Student: The target is an iron-containing redox enzyme from Pseudomonadota: MTEFRTELKAVCDAEWAKIKAGRFFQMMKRPELQRELYIKSIVQVYHYTKNNAINQAVACWNQDHKKVGLLRFAMKHALEELGHENMAYNDLIAIGVDPAEFEKPMLPATEAFYGYLDYVSVCRGIIPRLGYSFWAEDSYEHLEPMMDICKNSLKLTDKQMTFFVAHAIIDAKHSEEVNAAIDRWVVTDEEKEAVKQVARTTVYLMGKILESVADEF

The starting design is a 91-residue minibinder: QEKEILSIEEALDRLDEALGEEDDDDYTVNVPVRYYIDSDGNQVLEILIKYTKIKDPSDIVYKMIRITITKDGFIVEPNLPPDPELLKMLR

Folding the sequences together gives this model.
Amino acid sequence: MTEFRTELKAVCDAEWAKIKAGRFFQMMKRPELQRELYIKSIVQVYHYTKNNAINQAVACWNQDHKKVGLLRFAMKHALEELGHENMAYNDLIAIGVDPAEFEKPMLPATEAFYGYLDYVSVCRGIIPRLGYSFWAEDSYEHLEPMMDICKNSLKLTDKQMTFFVAHAIIDAKHSEEVNAAIDRWVVTDEEKEAVKQVARTTVYLMGKILESVADEF
Amino acid sequence: QEKEILSIEEALDRLDEALGEEDDDDYTVNVPVRYYIDSDGNQVLEILIKYTKIKDPSDIVYKMIRITITKDGFIVEPNLPPDPELLKMLR
């Protein structure tokens, strides 16, 4: 692992440690709360992921890019992300969730995360956005223990957890591709700081989404 | 030929072919995009790429690609004529 990717991982891990010590992860240990916490968090995941492919593609928009290979990376990853929010939707439908749950407004923290990703995509571009892609493609490491608890407690099959099953398989390949893009295209100190800033902010906001879900209990 | 339904792996290969072999050291790029849901409910991503040669800015290549996600898989349509509205988004 390069020196920069080691620094970037440390930034992400520090923010994830705060999330894991927070109320959401503690409350997920309580069997009587697990179903509702799972449902409410997956609804928020649906809301922000429905835009991931679009904001990935938009990060290329109207910018004079001198890095054709970075364009290739961004477009291929946008294609791979199209429709992934439907896995989250279908997983919840399969366990009896009323479709009306998806019509409720995003939590303020989710709206902030959604808006921040749009800001990065429209105003900052592909390179700073790699800070989000870096941890998002590797997030299974941090979430697996909680997902295993929910799977066992709610007696979910892999066919009812397709969002996480697909991401566990896809994330390993995408993590390698994101790491290669970072190693090749994140060069200047300004670019490195921008990537770390976006990584830190997006993990922080993910934590705020989860804490906001926990606050409803 | 009729539009071929592709797996994700095949669609990625077709996208890579459609993006071509233009090199970072030789070209700059501008990439307006458009996203919509078509009348059949499919997600559609349209991409116009303007490659401008660094050493000869009058040497411009356009590539227009449409990617459609259907319930059965992916359609990748390379080599479309540049869309007029996407062309207006270029500077």

How does it sit?

Tutor: Its first helix lies along the target helix spanning Arg72 to Glu80. Its strands cover target Ala57, Leu71, Met75, Leu79 and Leu82, while binder Asp24 reaches the target loop around Lys67. All structures and changes in binding here come from computation, not measurement. Each round is compared with the reference, the best design so far.

Student: What happens with Asp16→Val in the first helix and Ile49→Val in the second strand?

Tutor: The pair makes a poorer predicted binder, with no reliable pose. Asp16 forms a salt bridge with target Arg72, which valine cannot do, and the side chain against target Leu71 becomes shorter. Either change could be responsible.

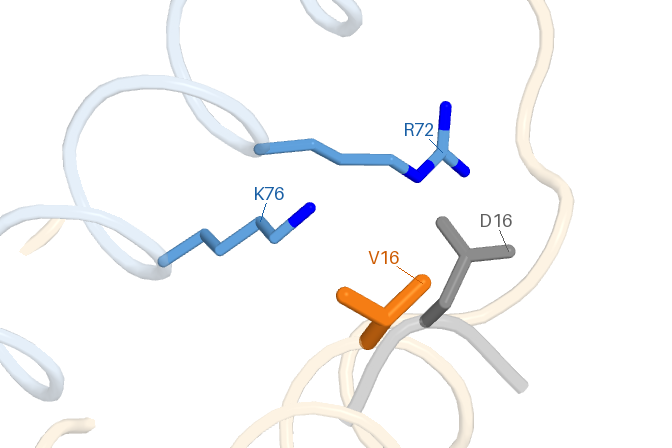
Asp16→Val near target Arg72 and Lys76, with the old side chain gray, the new one orange and target residues blue. The close-ups each come from a single predicted structure, whose polar contacts are dashed; the text follows the consensus of the predictions, so the two can differ.

Student: And Asp24→Ile in the loop, with Val33→Phe in the first strand?

Tutor: Predicted binding is poorer, and the placement uncertain. Asp24 hydrogen-bonds to the backbone of target Val68 and Gly69 and pairs with target Arg184; isoleucine's side chain can do neither. Phenylalanine might also crowd target Ala57 and Val58, where Val33 rests.

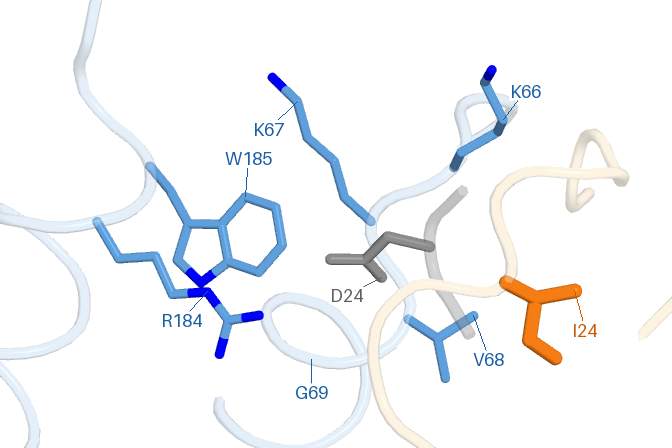
Asp24→Ile beside target Val68, Gly69 and Arg184.

Student: What about Phe74→Tyr in the fourth strand and Met89→Lys in the second helix?

Tutor: Predicted binding is about level, so the reference stays. Tyrosine still meets target Leu79, and lysine target Trp61, perhaps because a ring and a long carbon chain remain. Elsewhere, binder Asn30 gains a hydrogen bond to target His65, while Asp24 loses its salt bridge.

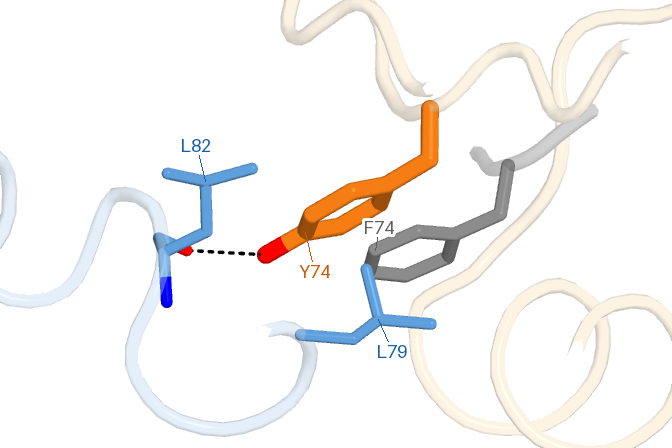
Phe74→Tyr with target Leu79 and Leu82.

Student: How does Leu19→Gly in the first helix fare alongside Asp24→Val?

Tutor: It is a poorer predicted binder, without a settled pose. Glycine removes the side chain lying against target Arg72, and valine lacks Asp24's carboxylate. Both hydrophobic replacements of Asp24 suggest that group matters, though neither comes alone.

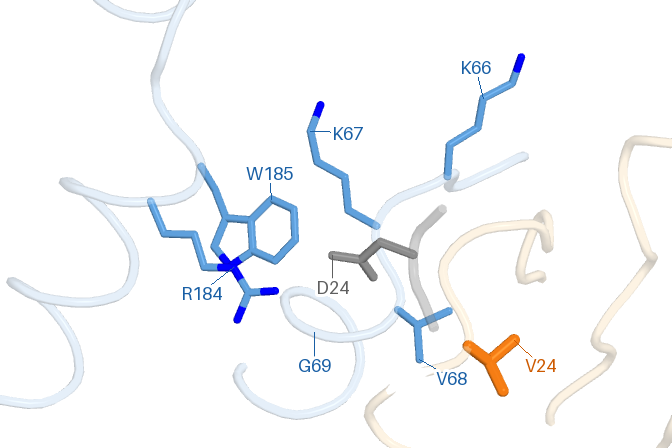
Asp24→Val laid onto the reference pose, near target Val68, Gly69 and Arg184.

Student: What does Ile47→Lys do in the second strand?

Tutor: It gives a poorer predicted binder that cannot be placed with confidence. Ile47 sits against target Met75, and burying a charge in that nonpolar patch is probably costly.

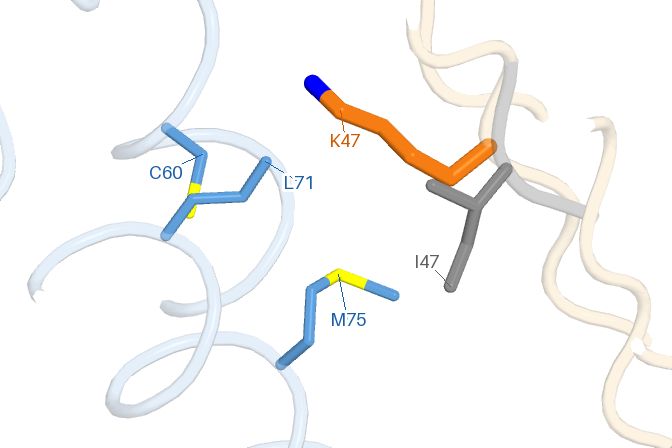
Ile47→Lys among target Cys60, Leu71 and Met75.

Student: And Ile49→His, on the same strand?

Tutor: This is a poorer predicted binder too. Isoleucine offers target Leu71 a hydrocarbon surface, which a polar ring may match badly, though there is no dependable pose to check.

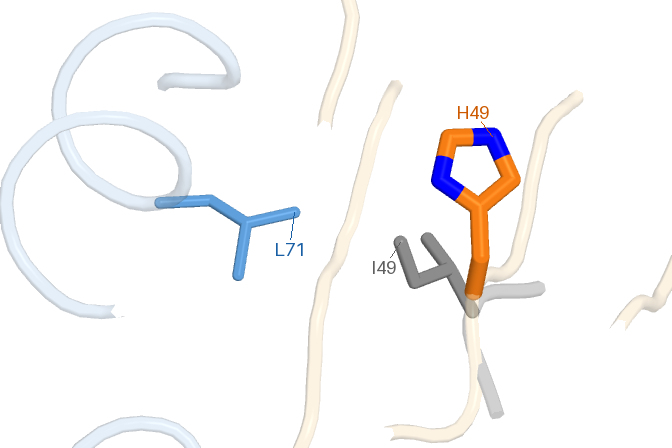
Ile49→His laid onto the reference pose, beside target Leu71.

Student: What comes of Ile8→Gln in the first helix and Val29→Ala in the first strand?

Tutor: A far better predicted binder, which becomes the reference. Gln8 keeps the contact with target Glu80 and adds a hydrogen bond to its backbone. Ala29 gives up packing against target His65 and Leu71 but retains the backbone hydrogen bond to His65. Binder Glu22 also gains a salt bridge with target Arg72. The added polar contacts may help, but neither mutation can take sole credit.

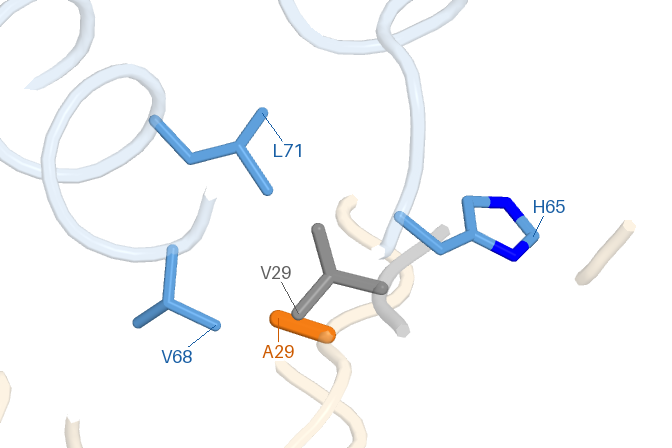
Val29→Ala with target His65, Val68 and Leu71.

Student: From there, what about Gln8→Ala and Ala29→Glu?

Tutor: Predicted binding is far poorer, and no convincing pose emerges. Alanine lacks the amide that can bond to target Glu80. Glutamate may also be too large or too charged where the binder backbone meets target His65.

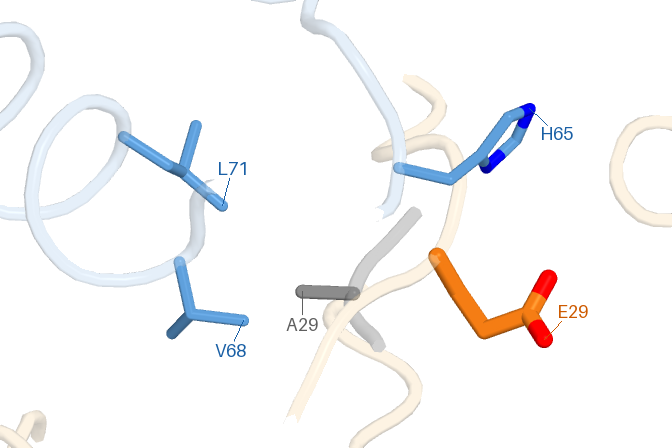
Ala29→Glu near target His65, Val68 and Leu71.

Student: And Glu21→Asp in the loop, with Tyr27→Asp in the first strand?

Tutor: Together they give a poorer predicted binder. Position 21 loses its faint contact with target Arg72, while position 27 only grazes target Val68 before and after. Those contacts explain little, though binder Glu22's lost salt bridge to target Arg72 may contribute.

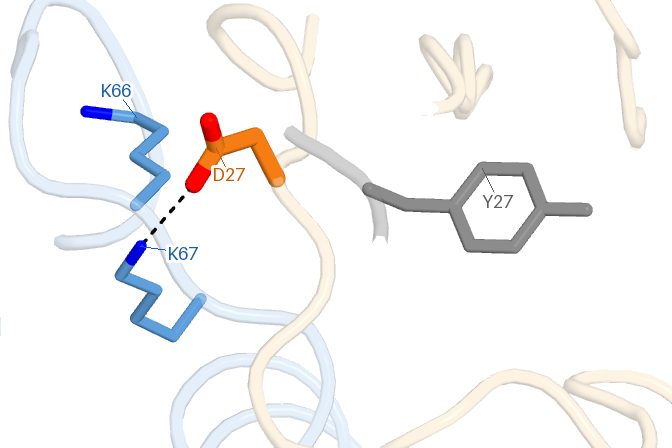
Tyr27→Asp near target Lys66 and Lys67, with the old binder laid onto the new pose.

Student: How about Gln8→His with Asp16→Arg?

Tutor: That variant is a far poorer predicted binder. His8 still bonds to the backbone of target Glu80 and adds Leu79's. But Asp16's salt bridge, to target Lys76 in this reference, disappears, and arginine finds no lasting partner. Repulsion from target Arg72 and Lys76 is plausible, though the mutations are not separated.

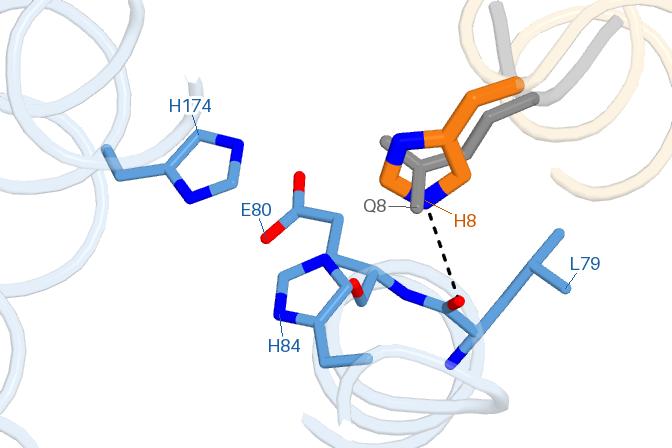
Gln8→His with target Leu79, Glu80, His84 and His174.

Student: What does Tyr51→Asn do in the second strand?

Tutor: It makes a far poorer predicted binder, with an unresolved pose. In the reference, Tyr51 hydrogen-bonds to target Arg72. Asparagine is probably too short to do so, and may suit the strand less well.

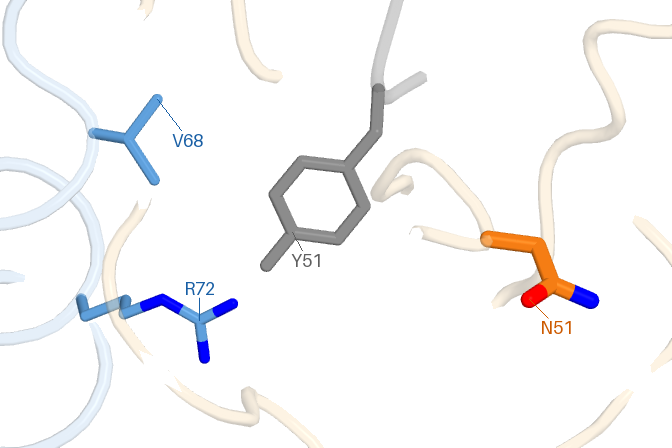
Tyr51→Asn laid onto the reference pose, near target Val68 and Arg72.

Student: And Ile69→Leu in the third strand?

Tutor: This is a far better predicted binder and the new reference. Both side chains rest on target Leu82, and binder Gln43 now joins that contact. Moving the branch one carbon outward may improve the fit, although the contacts hardly explain so large a gain.

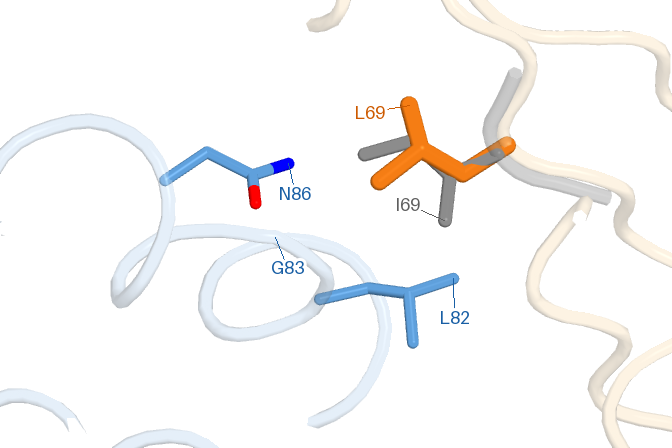
Ile69→Leu beside target Leu82, Gly83 and Asn86.

Student: What happens with Asp16→Pro?

Tutor: Predicted binding becomes far poorer. The salt bridge to target Lys76 goes, and proline makes no stable contact. Binder Ala11, Leu12 and Leu19 lose contacts too, so proline may disturb the helix as well as remove the charge.

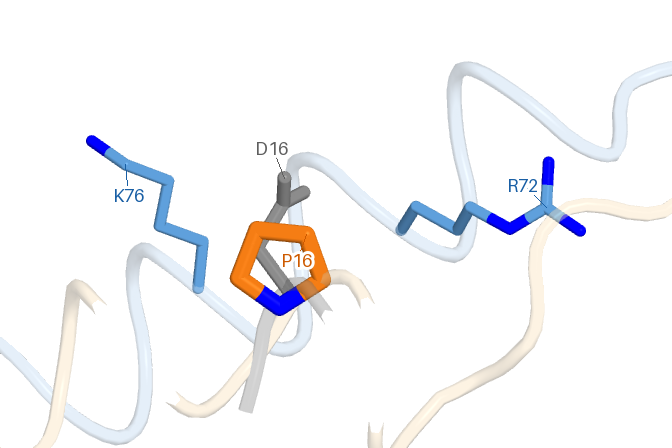
Asp16→Pro with target Arg72 and Lys76.

Student: And Val31→Leu in the first strand, with Gln43→Arg in the second?

Tutor: The result is a poorer predicted binder. Arg43 stays against target Leu82 and turns a hydrogen bond with target Glu85 into a salt bridge. Leu31, however, keeps target Met75 while losing Cys60 and Leu71. The lost packing may outweigh the new charge pair.

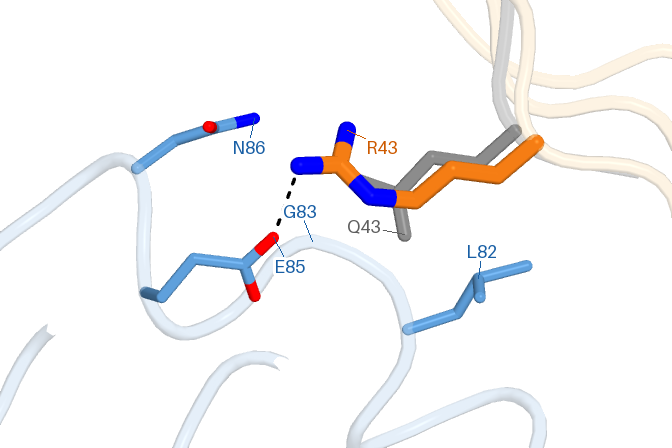
Gln43→Arg near target Leu82 and Glu85.

Student: What about Pro32→Ala in the first strand, together with Ile47→Phe?

Tutor: They make a better predicted binder, and both carry forward. Ala32 gives up a glancing contact with target Trp61. Phe47 keeps target Met75 and also reaches Ala57, while binder Leu45 gains target Ala78. The ring may fill this nonpolar patch more fully, though removing proline from a strand could also help.

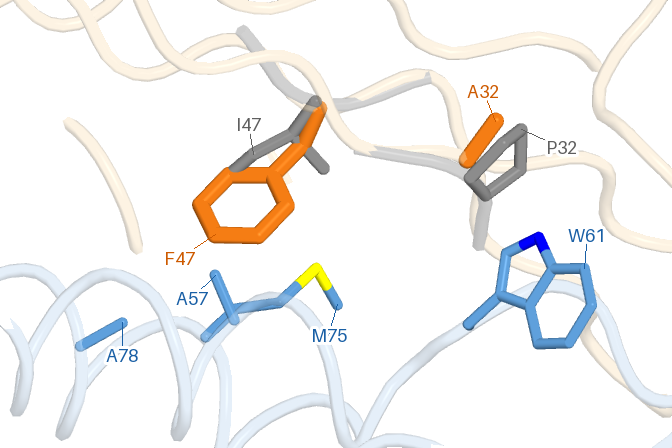
Ile47→Phe and Pro32→Ala with target Ala57, Trp61, Met75 and Ala78.

Student: And Asn30→Ala in the first strand, with Phe47→Tyr?

Tutor: Predicted binding is much the same, so the reference stands. Position 30 only brushes the target either way. Tyr47 keeps the ring's contacts and hydrogen-bonds to the backbone of target Met75, but binder Leu45 loses target Ala78. The new bond may merely repay the cost of burying a hydroxyl.

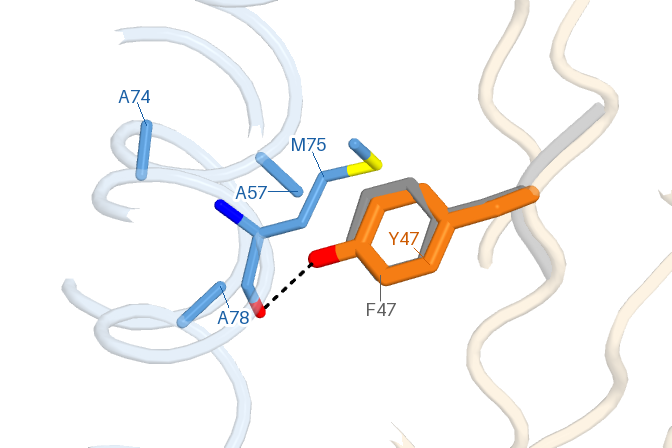
Phe47→Tyr among target Ala57, Ala74, Met75 and Ala78.

Student: Which design comes out best overall?

Tutor: The one carrying Ile8→Gln, Val29→Ala, Pro32→Ala, Ile47→Phe and Ile69→Leu. It is a far better predicted binder than the start, with a confidently modelled interface. Its sequence is: QEKEILSQEEALDRLDEALGEEDDDDYTANVAVRYYIDSDGNQVLEFLIKYTKIKDPSDIVYKMIRITLTKDGFIVEPNLPPDPELLKMLR

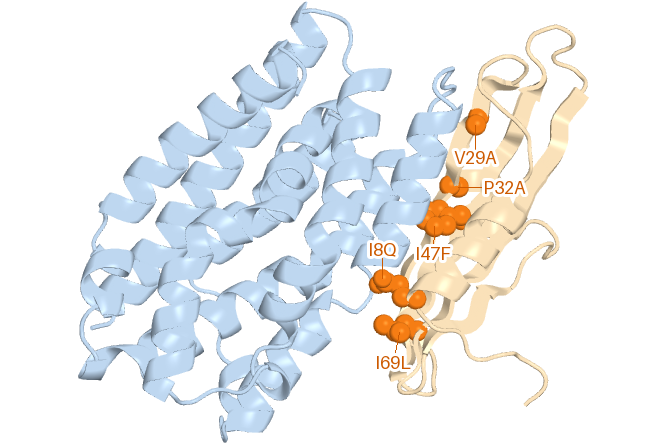
The whole final complex, with the target pale blue, the binder pale orange and side chains that differ from the start as orange spheres.

Student: So what does this target want from a binder?

Tutor: The predictions favor a closely fitted nonpolar center: binder Val31 against target Cys60, Leu71 and Met75, phenylalanine or tyrosine at 47 across target Ala57 and Met75, and isoleucine at 49. Leucine at 69, against target Leu82, is the only gain traced to a single mutation.

Around that center they favor polar partners: Asp16 for target Arg72 and Lys76, Asp24 for target Arg184 and the backbone of Val68 and Gly69, and Gln8 for the backbone of target Glu80. Gln8 is favored jointly with a small Ala29 beside target His65.

They disfavor lysine at binder position 47, histidine at 49, asparagine in place of Tyr51 and proline at 16. Every variant that gives up Asp16 or Asp24 is a poorer predicted binder, though most carry a second mutation. An added hydrogen bond or salt bridge does not guarantee a predicted gain, so the packing around it needs checking too.